The target is a radical SAM core domain-containing protein.

Target sequence: MGVYQITYAPQIKEVCLYFDGDCNFRCHGCINKYHPNDIHLNCPSLTKSRKISLSHEQVISLLDPLHPQKVIFLGQEPTTDHQFISLAEILKEKLLTHNILLTNGWKYVDNGAIDEVCVSIKAVSKTLFKDFTGRDNPDRVLANFQKYALNPLLEIRAESIFIPNYIDYKEIDSISRFIANVDANIPYRIDAYIPFPMSWGKDKFRSPTQQEMKMAKKIAEKHLRQVSILTSKTKVKYQVERIF

Starting minibinder sequence: GEEKVMKELEKELKELAKVIQEDLEELEEELKEFVKELKKNKDFKISDLEEYEKELENLPDSDVDNGAEADGYGKAALKALIFAKMAKKILEQ

Structure prediction before any mutation:
């Protein structure tokens, strides 16, 4: 439990805090399980090299001289870490950070230290949700998503992974309709499945094609006003440094 | 003066070289683990790595201009491609 990696992008003053804890899901091809170090580093390790975690005081000491504007809480599900909320509170109080939680949405976080939540909606179909995540059904995530959207002090966005012939067009349509019933203006990003080396060959999954991602976007755009796709290609504008 | 600046530069270069060496050692250990996991899979064939390479070379374009997130996926895909190529070379020995 605790923060096992810190990265910083100085050009945008953005810190990522990676939490090491037991995830409450067991997703196929989980990026945090199979690529636990920040993928934006120049030579990121595909396995976690550090076995120790930082105290709150150590985190604050490392962040204070950086003057960060944003802190992203991620890793193996920060909401399962008993110290996640207290760290977010200290960072907001002492460093005045804008705190962003990336979460699978299973555990609801009700705390004013969190300014923004991005929920990874794995599926809305009960059968697919159970098969993908190991949890019985999506209802808790969907209810929590609605609760976040009702909070006027909280920015909310959603994302999902597109996996051809698994979490595909029908499921993206269903997820997009759910999000739209909550608020059609909520930003939704569809991420292409990437078979990382340590997960490759353990599933029947492949990456989507360009045409498949464009179609998934069109399907989601039938319901939502702000849809984007994220894949392997990029326009690099700044660098990410490992602080810890 | 000039001597002080050059000493500071030498110190910075030595620290950079140490970081690069540590990163390379970690990558070597990860590649070894990847190869070890492939050998454990009795259904695995070396030709499967050729299909993996083809898949990674043909990943779709992003339509977001969010440099940090998109850049990371690109780097991860490139690293996976290098691992596939190196694992094939190791296994063909």
């Amino acid at each position: 439990m605790g923060v096992y990696q810190i990265t910083y992008a100085p050009q945008i003053k953005e810190v990522c805090l990676y939490f090491d804890g037991d995830c409450n899901f067991r997703c196929h091809g989980c990026i945090n399980k199979y690529h636990p170090n920040d993928i934006h580093l120049n030579c990121p390790s595909l396995t976690k090299s550090r076995k120790i975690s930082l105290s709150h005081e150590q985190v604050i000491s490392l962040l204070d001289p950086l003057h960060p504007q944003k802190v992203i809480f991620l890793g193996q599900e920060p909401t399962t870490d008993h110290q996640f909320i207290s760290l977010a509170e200290i960072l907001k109080e002492k460093l005045l950070t804008h705190n962003i939680l990336l979460t699978n949405g299973w555990k609801y976080v009700d705390n004013g230290a969190i300014d923004e939540v991005c929920v990874s909606i794995k599926a809305v179909s009960k059968t697919l949700f159970k098969d993908f995540t190991g949890r019985d059904n999506p209802d808790r995530v969907l209810a929590n998503f609605q609760k976040y959207a009702l909070n006027p002090l909280l920015e909310i966005r959603a994302e999902s992974i597109f996996i051809p012939n698994y979490i595909d067009y029908k499921e993206i349509d269903s997820i997009s309709r759910f999000i739209a019933n909550v608020d059609a203006n909520i930003p939704y990003r569809i991420d292409a499945y990437i078979p990382f080396p340590m997960s490759w060959g353990k599933d029947k999954f492949r990456s989507p094609t360009q045409q498949e991602m464009k179609m998934a976007k069109k399907i989601a755009e039938k319901h939502l006003r702000q849809v984007s796709i994220l894949t392997s290609k990029t326009k690099v504008k700044y660098q990410v440094e490992r602080i810890f | 003066g000039e001597e002080k600046v050059m000493k500071e530069l030498e110190k910075e270069l030595k620290e950079l070289a140490k970081v690069i060496q540590e990163d390379l050692e970690e990558l070597e250990e990860e590649l070894k683990e990847f190869v070890k996991e492939l050998k454990k899979n009795k259904d695995f064939k070396i030709s499967d790595l050729e299909e993996y390479e083809k898949e990674l070379e043909n990943l779709p374009d992003s339509d977001v201009d969010n440099g940090a997130e998109a850049d990371g996926y690109g780097k991860a895909a490139l690293k996976a491609l290098i691992f596939a190529k190196m694992a094939k070379k190791i296994l063909e020995q």

All structures and outcomes here are computed predictions, untested by experiment.

## Variant 1: E30M and G67Y

Binder E30 hydrogen-bonds to target S45 and L46, while loop residue G67 grazes target T234, K235 and Y238. Our model estimates that E30M with G67Y greatly diminishes binding. No reliable pose emerges, so lost hydrogen bonds and a crowded loop are only possible explanations.

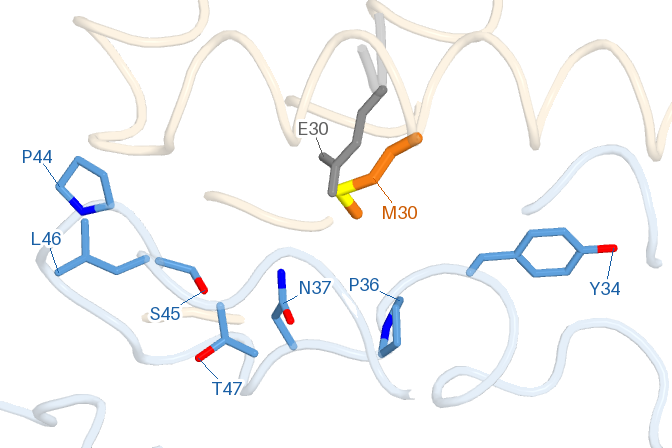
E30M near target S45 and L46, with the old side chain gray, the new one orange and target residues blue. Throughout, dashed lines are the polar contacts of just the one model drawn; the text counts only contacts that most of the models share.

## Variant 2: D61Q and A70E

The backbone of binder D61 hydrogen-bonds to target Q210 and T231, and A70, in helix 4, rests against target T234. The D61Q/A70E variant is predicted to bind far less strongly than the baseline. Its placement is uncertain, but glutamate may be too large or too charged for position 70.

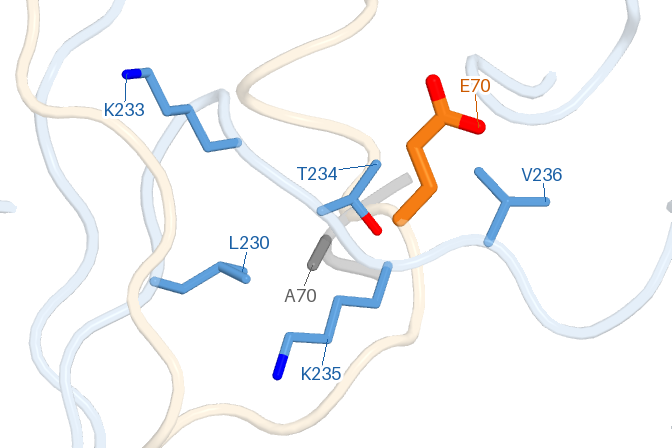
A70E overlaid on the baseline pose, near target L230 and T234.

## Variant 3: L59N and A68I

Binder L59 touches target S232, while A68 meets target Y238 and H40. With L59N and A68I, predicted binding deteriorates. There is no dependable structure, though losing a nonpolar loop residue or enlarging a small helical one could be responsible.

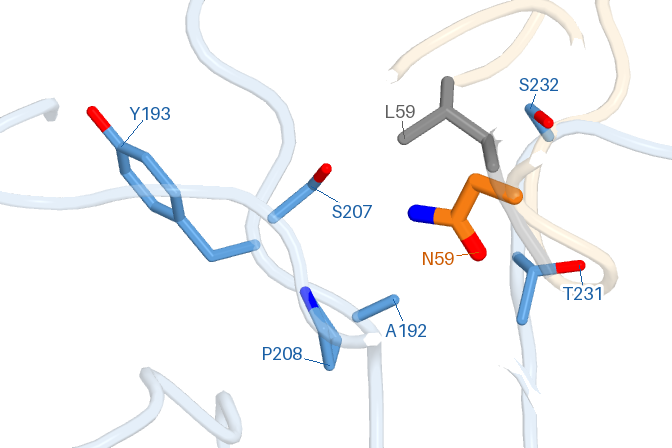
L59N overlaid on the baseline pose, near target S207 and S232.

## Variant 4: D61W and G72Y

Binder D61 lies against target Q210 and K233, and G72, in helix 4, brushes target I39 and H40. The computed verdict on D61W with G72Y is reduced binding. The pose is unresolved; perhaps the rings lack room. The starting design remains the baseline.

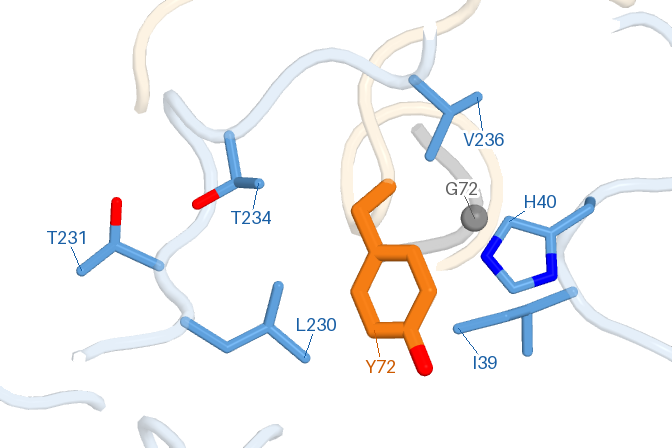
G72Y near target I39 and H40.

## Variant 5: L59M and N66E

Consider L59M and N66E, in the binder loop where L59 touches target S232 and N66 skims target Y238. Predicted affinity rises, and both mutations enter the baseline.

The binder shifts. M59 meets target I194 and S207 and makes a backbone hydrogen bond to K233, while E66 forms a salt bridge with target R189. Flexible methionine may fit better than branched leucine, although either mutation could be helping.

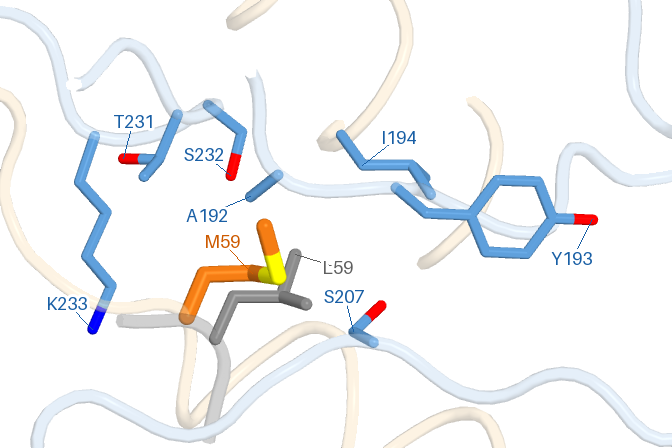
L59M near target I194, S207 and K233.

## Variant 6: Q21G and A80N

Binder Q21 hydrogen-bonds to the backbone of target V240, and A80, in helix 4, sits against target P197. Our model estimates that Q21G with A80N weakens binding. G21 loses the hydrogen bond, and N80 contacts target F196. A polar amide may suit this nonpolar patch poorly.

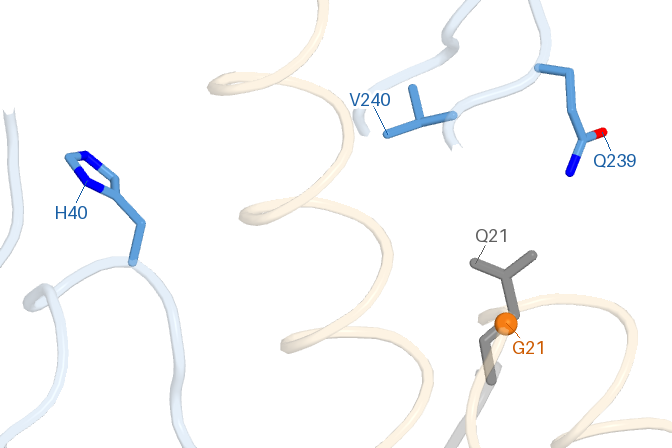
Q21G near target Q239 and V240.

## Variant 7: L38V and E66W

Binder L38, in helix 2, leans on target W200, and E66 pairs with target R189. In the model, the L38V/E66W variant seems to bind about as strongly as the baseline, which is retained. V38 has no stable contact, while W66 trades the salt bridge for packing against target T234, V236 and K237. Gains and losses may cancel.

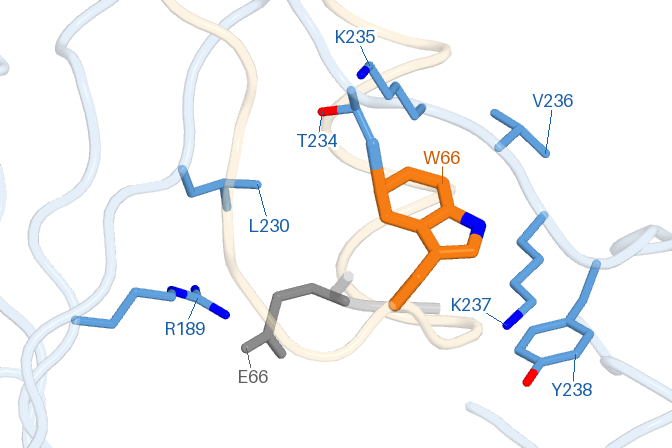
E66W near target R189, T234, V236 and K237.

## Variant 8: D48R and K75R

Binder D48, in helix 3, touches target W200, while K75, in helix 4, hardly reaches target V240. With D48R and K75R, predicted binding improves, and both are carried forward.

R48 makes only glancing contacts, but R75 hydrogen-bonds to the backbone of target V240. Arginine's reach and hydrogen-bond donors plausibly help there, though its contribution is not isolated.

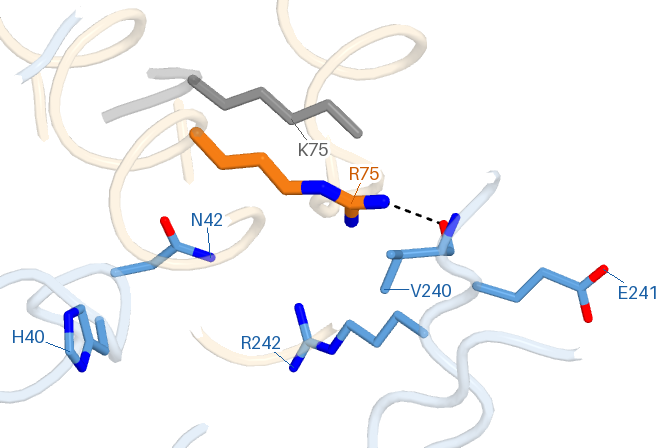
K75R near target V240, E241 and R242.

## Variant 9: D65A and A70K

Binder D65 forms a salt bridge with target K237, and A70 lightly touches target L230 and T234. The model's verdict on D65A with A70K is sharply reduced binding. No trustworthy pose results. Alanine cannot keep the salt bridge, and lysine may force a charge against a nonpolar surface.

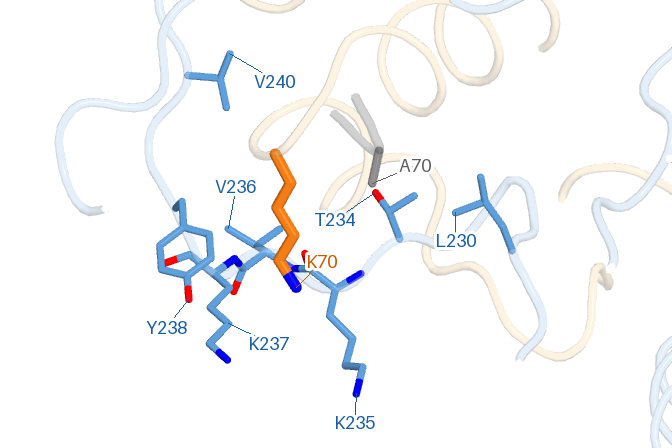
A70K overlaid on the baseline pose, near target L230 and T234.

## Variant 10: E22K and Y52F

Consider E22K and Y52F. Binder E22 grazes target R242, while Y52 lies against target I194, P195 and W200 and hydrogen-bonds to the P195 backbone. Predicted affinity falls.

F52 preserves the packing but lacks the hydroxyl for that bond, suggesting that the bond matters. K22 has no lasting contact and might also be repelled by target R242.

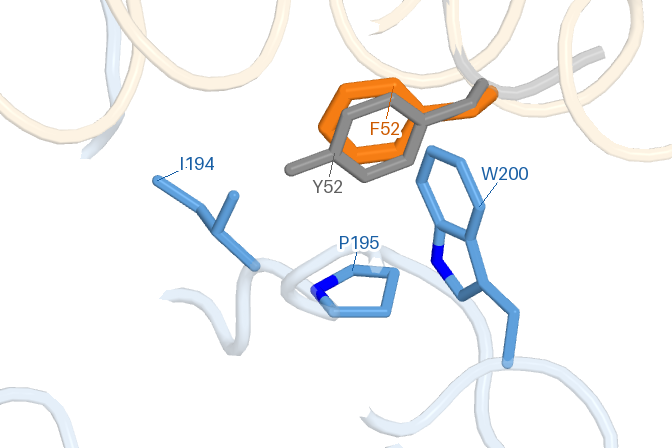
Y52F near target I194, P195 and W200.

## Variant 11: M59L and A76G

Binder M59 nestles among target A192, S207, T231 and S232, while A76 has no consistent partner. Our model estimates that M59L with A76G diminishes binding. L59 contacts only target I194, which supports a preference for methionine, but glycine may also destabilize helix 4.

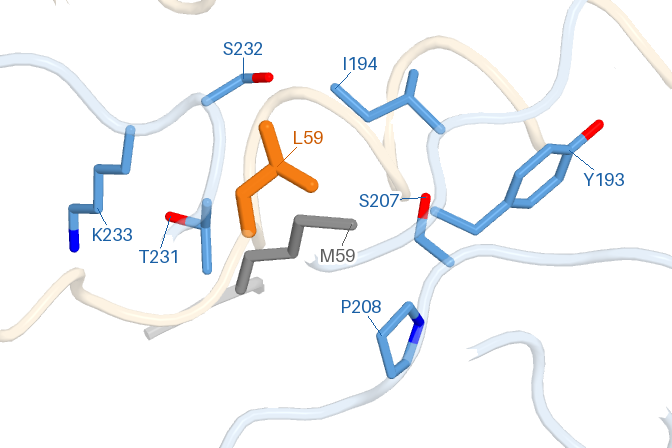
M59L near target I194, S207, T231 and S232.

## Variant 12: Q21G and E66N

Binder Q21 hydrogen-bonds to the target backbone at V240 and R242, and E66 now lies along target T234, K235 and V236. The Q21G/E66N variant is predicted to bind more strongly and becomes the baseline.

G21 gives up its bonds, the restored N66 hydrogen-bonds to the backbone of target K235, and binder E26 gains a salt bridge with target R242. These gains may outweigh the loss. In hindsight, L59M looks the likelier help in variant 5, and A80N the likelier harm in variant 6.

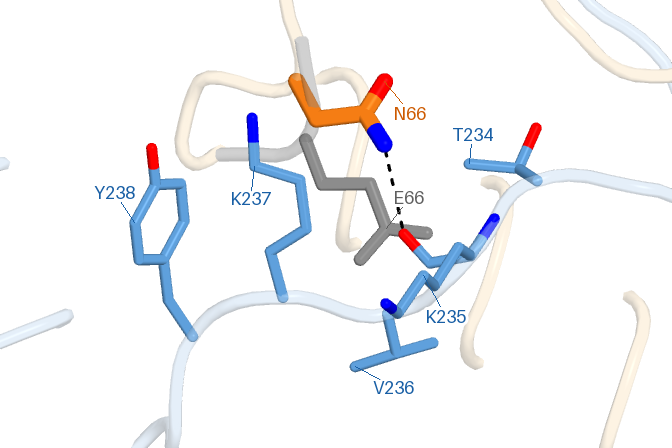
E66N near target K235 and K237.

## Variant 13: E55L and A68V

Binder E55 skims target S207, while A68 touches target E14 and hydrogen-bonds to it through the binder backbone. With E55L and A68V, predicted binding deteriorates greatly. The pose shifts, leaving L55 against target S207 and V68 without a steady partner. As with isoleucine earlier, a branched side chain may fit poorly at position 68.

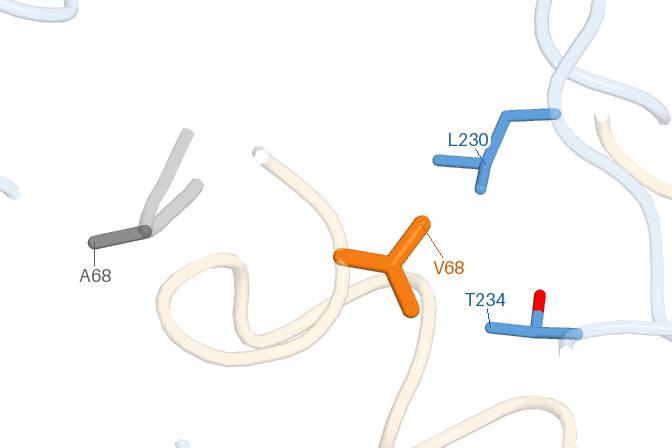
A68V near target L230 and T234, with the old binder overlaid on the new pose.

## Variant 14: R48I and R75D

Binder R48 rests on target W200, and R75 on target V236 and V240. The computed verdict on R48I with R75D is much weaker binding. I48 still meets W200, but D75 scarcely reaches V240. Aspartate may be too short, although packing also changes elsewhere.

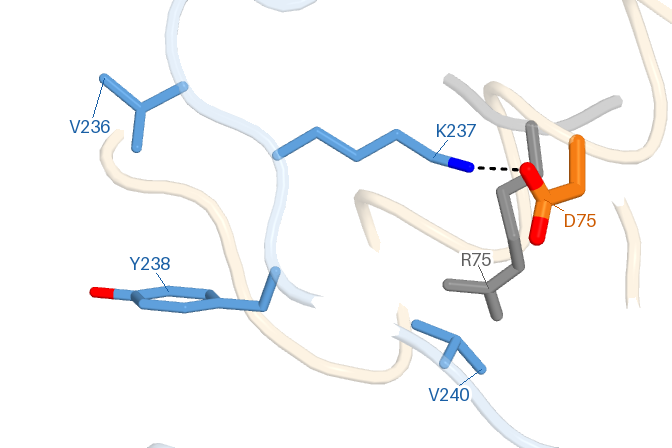
R75D near target V236 and V240.

## Variant 15: F34G and A70V

Consider F34G and A70V. Binder F34, in helix 2, contacts target P197, while A70 only brushes target L230 and T234. Predicted affinity is raised, and both mutations join the baseline.

V70 settles against target L230, plausibly filling space without the charge of glutamate or lysine. G34 makes little contact, but binder L38 and F83 now reach target M198 and F196, respectively, so removing the ring may help too.

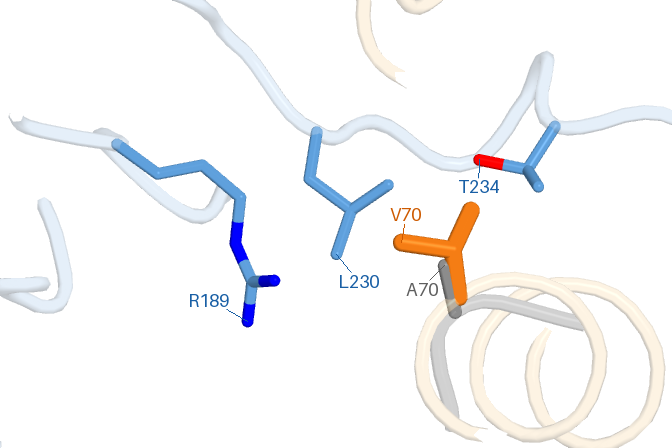
A70V near target L230 and T234.

## Variant 16: M59T and A80Y

Binder M59 sits among target A192, S207, T231 and S232, and A80 grazes target I194 and P197. Our model estimates that M59T with A80Y greatly diminishes binding.

T59 touches target T231 and K233, Y80 meets target H35, F196 and P197, and binder D71 loses its hold on target K237. Threonine may lack reach, or tyrosine may displace helix 4.

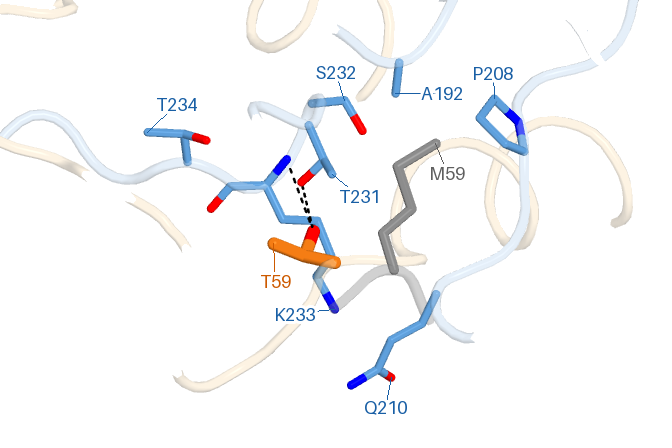
M59T near target A192, T231, S232 and K233.

## What the predictions favor

The best design is variant 15, predicted to bind far better than the start. It carries Q21G, F34G, D48R, L59M, A70V and K75R, with position 66 back at asparagine.

Final sequence: GEEKVMKELEKELKELAKVIGEDLEELEEELKEGVKELKKNKDFKISRLEEYEKELENMPDSDVDNGAEVDGYGRAALKALIFAKMAKKILEQ

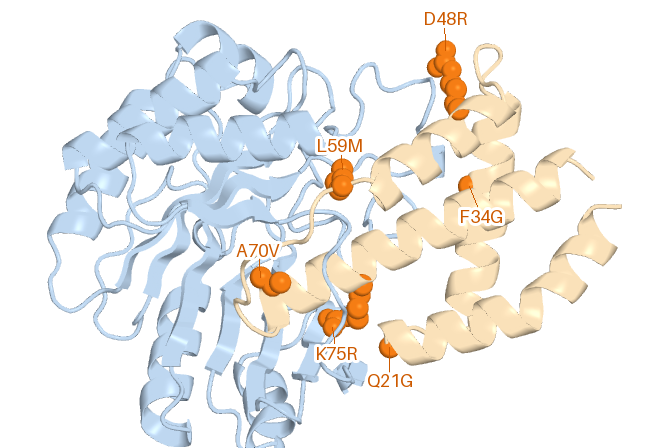
The final complex, with the target pale blue, the binder pale orange and side chains that differ from the start as orange spheres.

Because mutations come in pairs, each positional preference is an inference. In the binder's central loop, the predictions favor long, flexible methionine at 59, against target A192, S207, T231 and S232. Nearby, P60 and S62 engage target T231, while acidic D63 and D65 pair with target K217 and K237.

In binder helix 4, they favor alanine at 68 beside target E14, compact nonpolar valine at 70 against target L230, and arginine at 75 reaching target V236 and V240. Acidic E69 pairs with target R157 and R189, and Y73 lies against target I194 and L230. In helix 3, tyrosine at 52 offers target P195 both a ring and a hydrogen bond.

The predictions argue against charge at binder position 70, branching at 68, larger residues at 80, shorter ones at 59 or 75, and removing the Y52 hydroxyl. Replacing D61 or D65 also appears risky, though those variants give no reliable structure to explain why.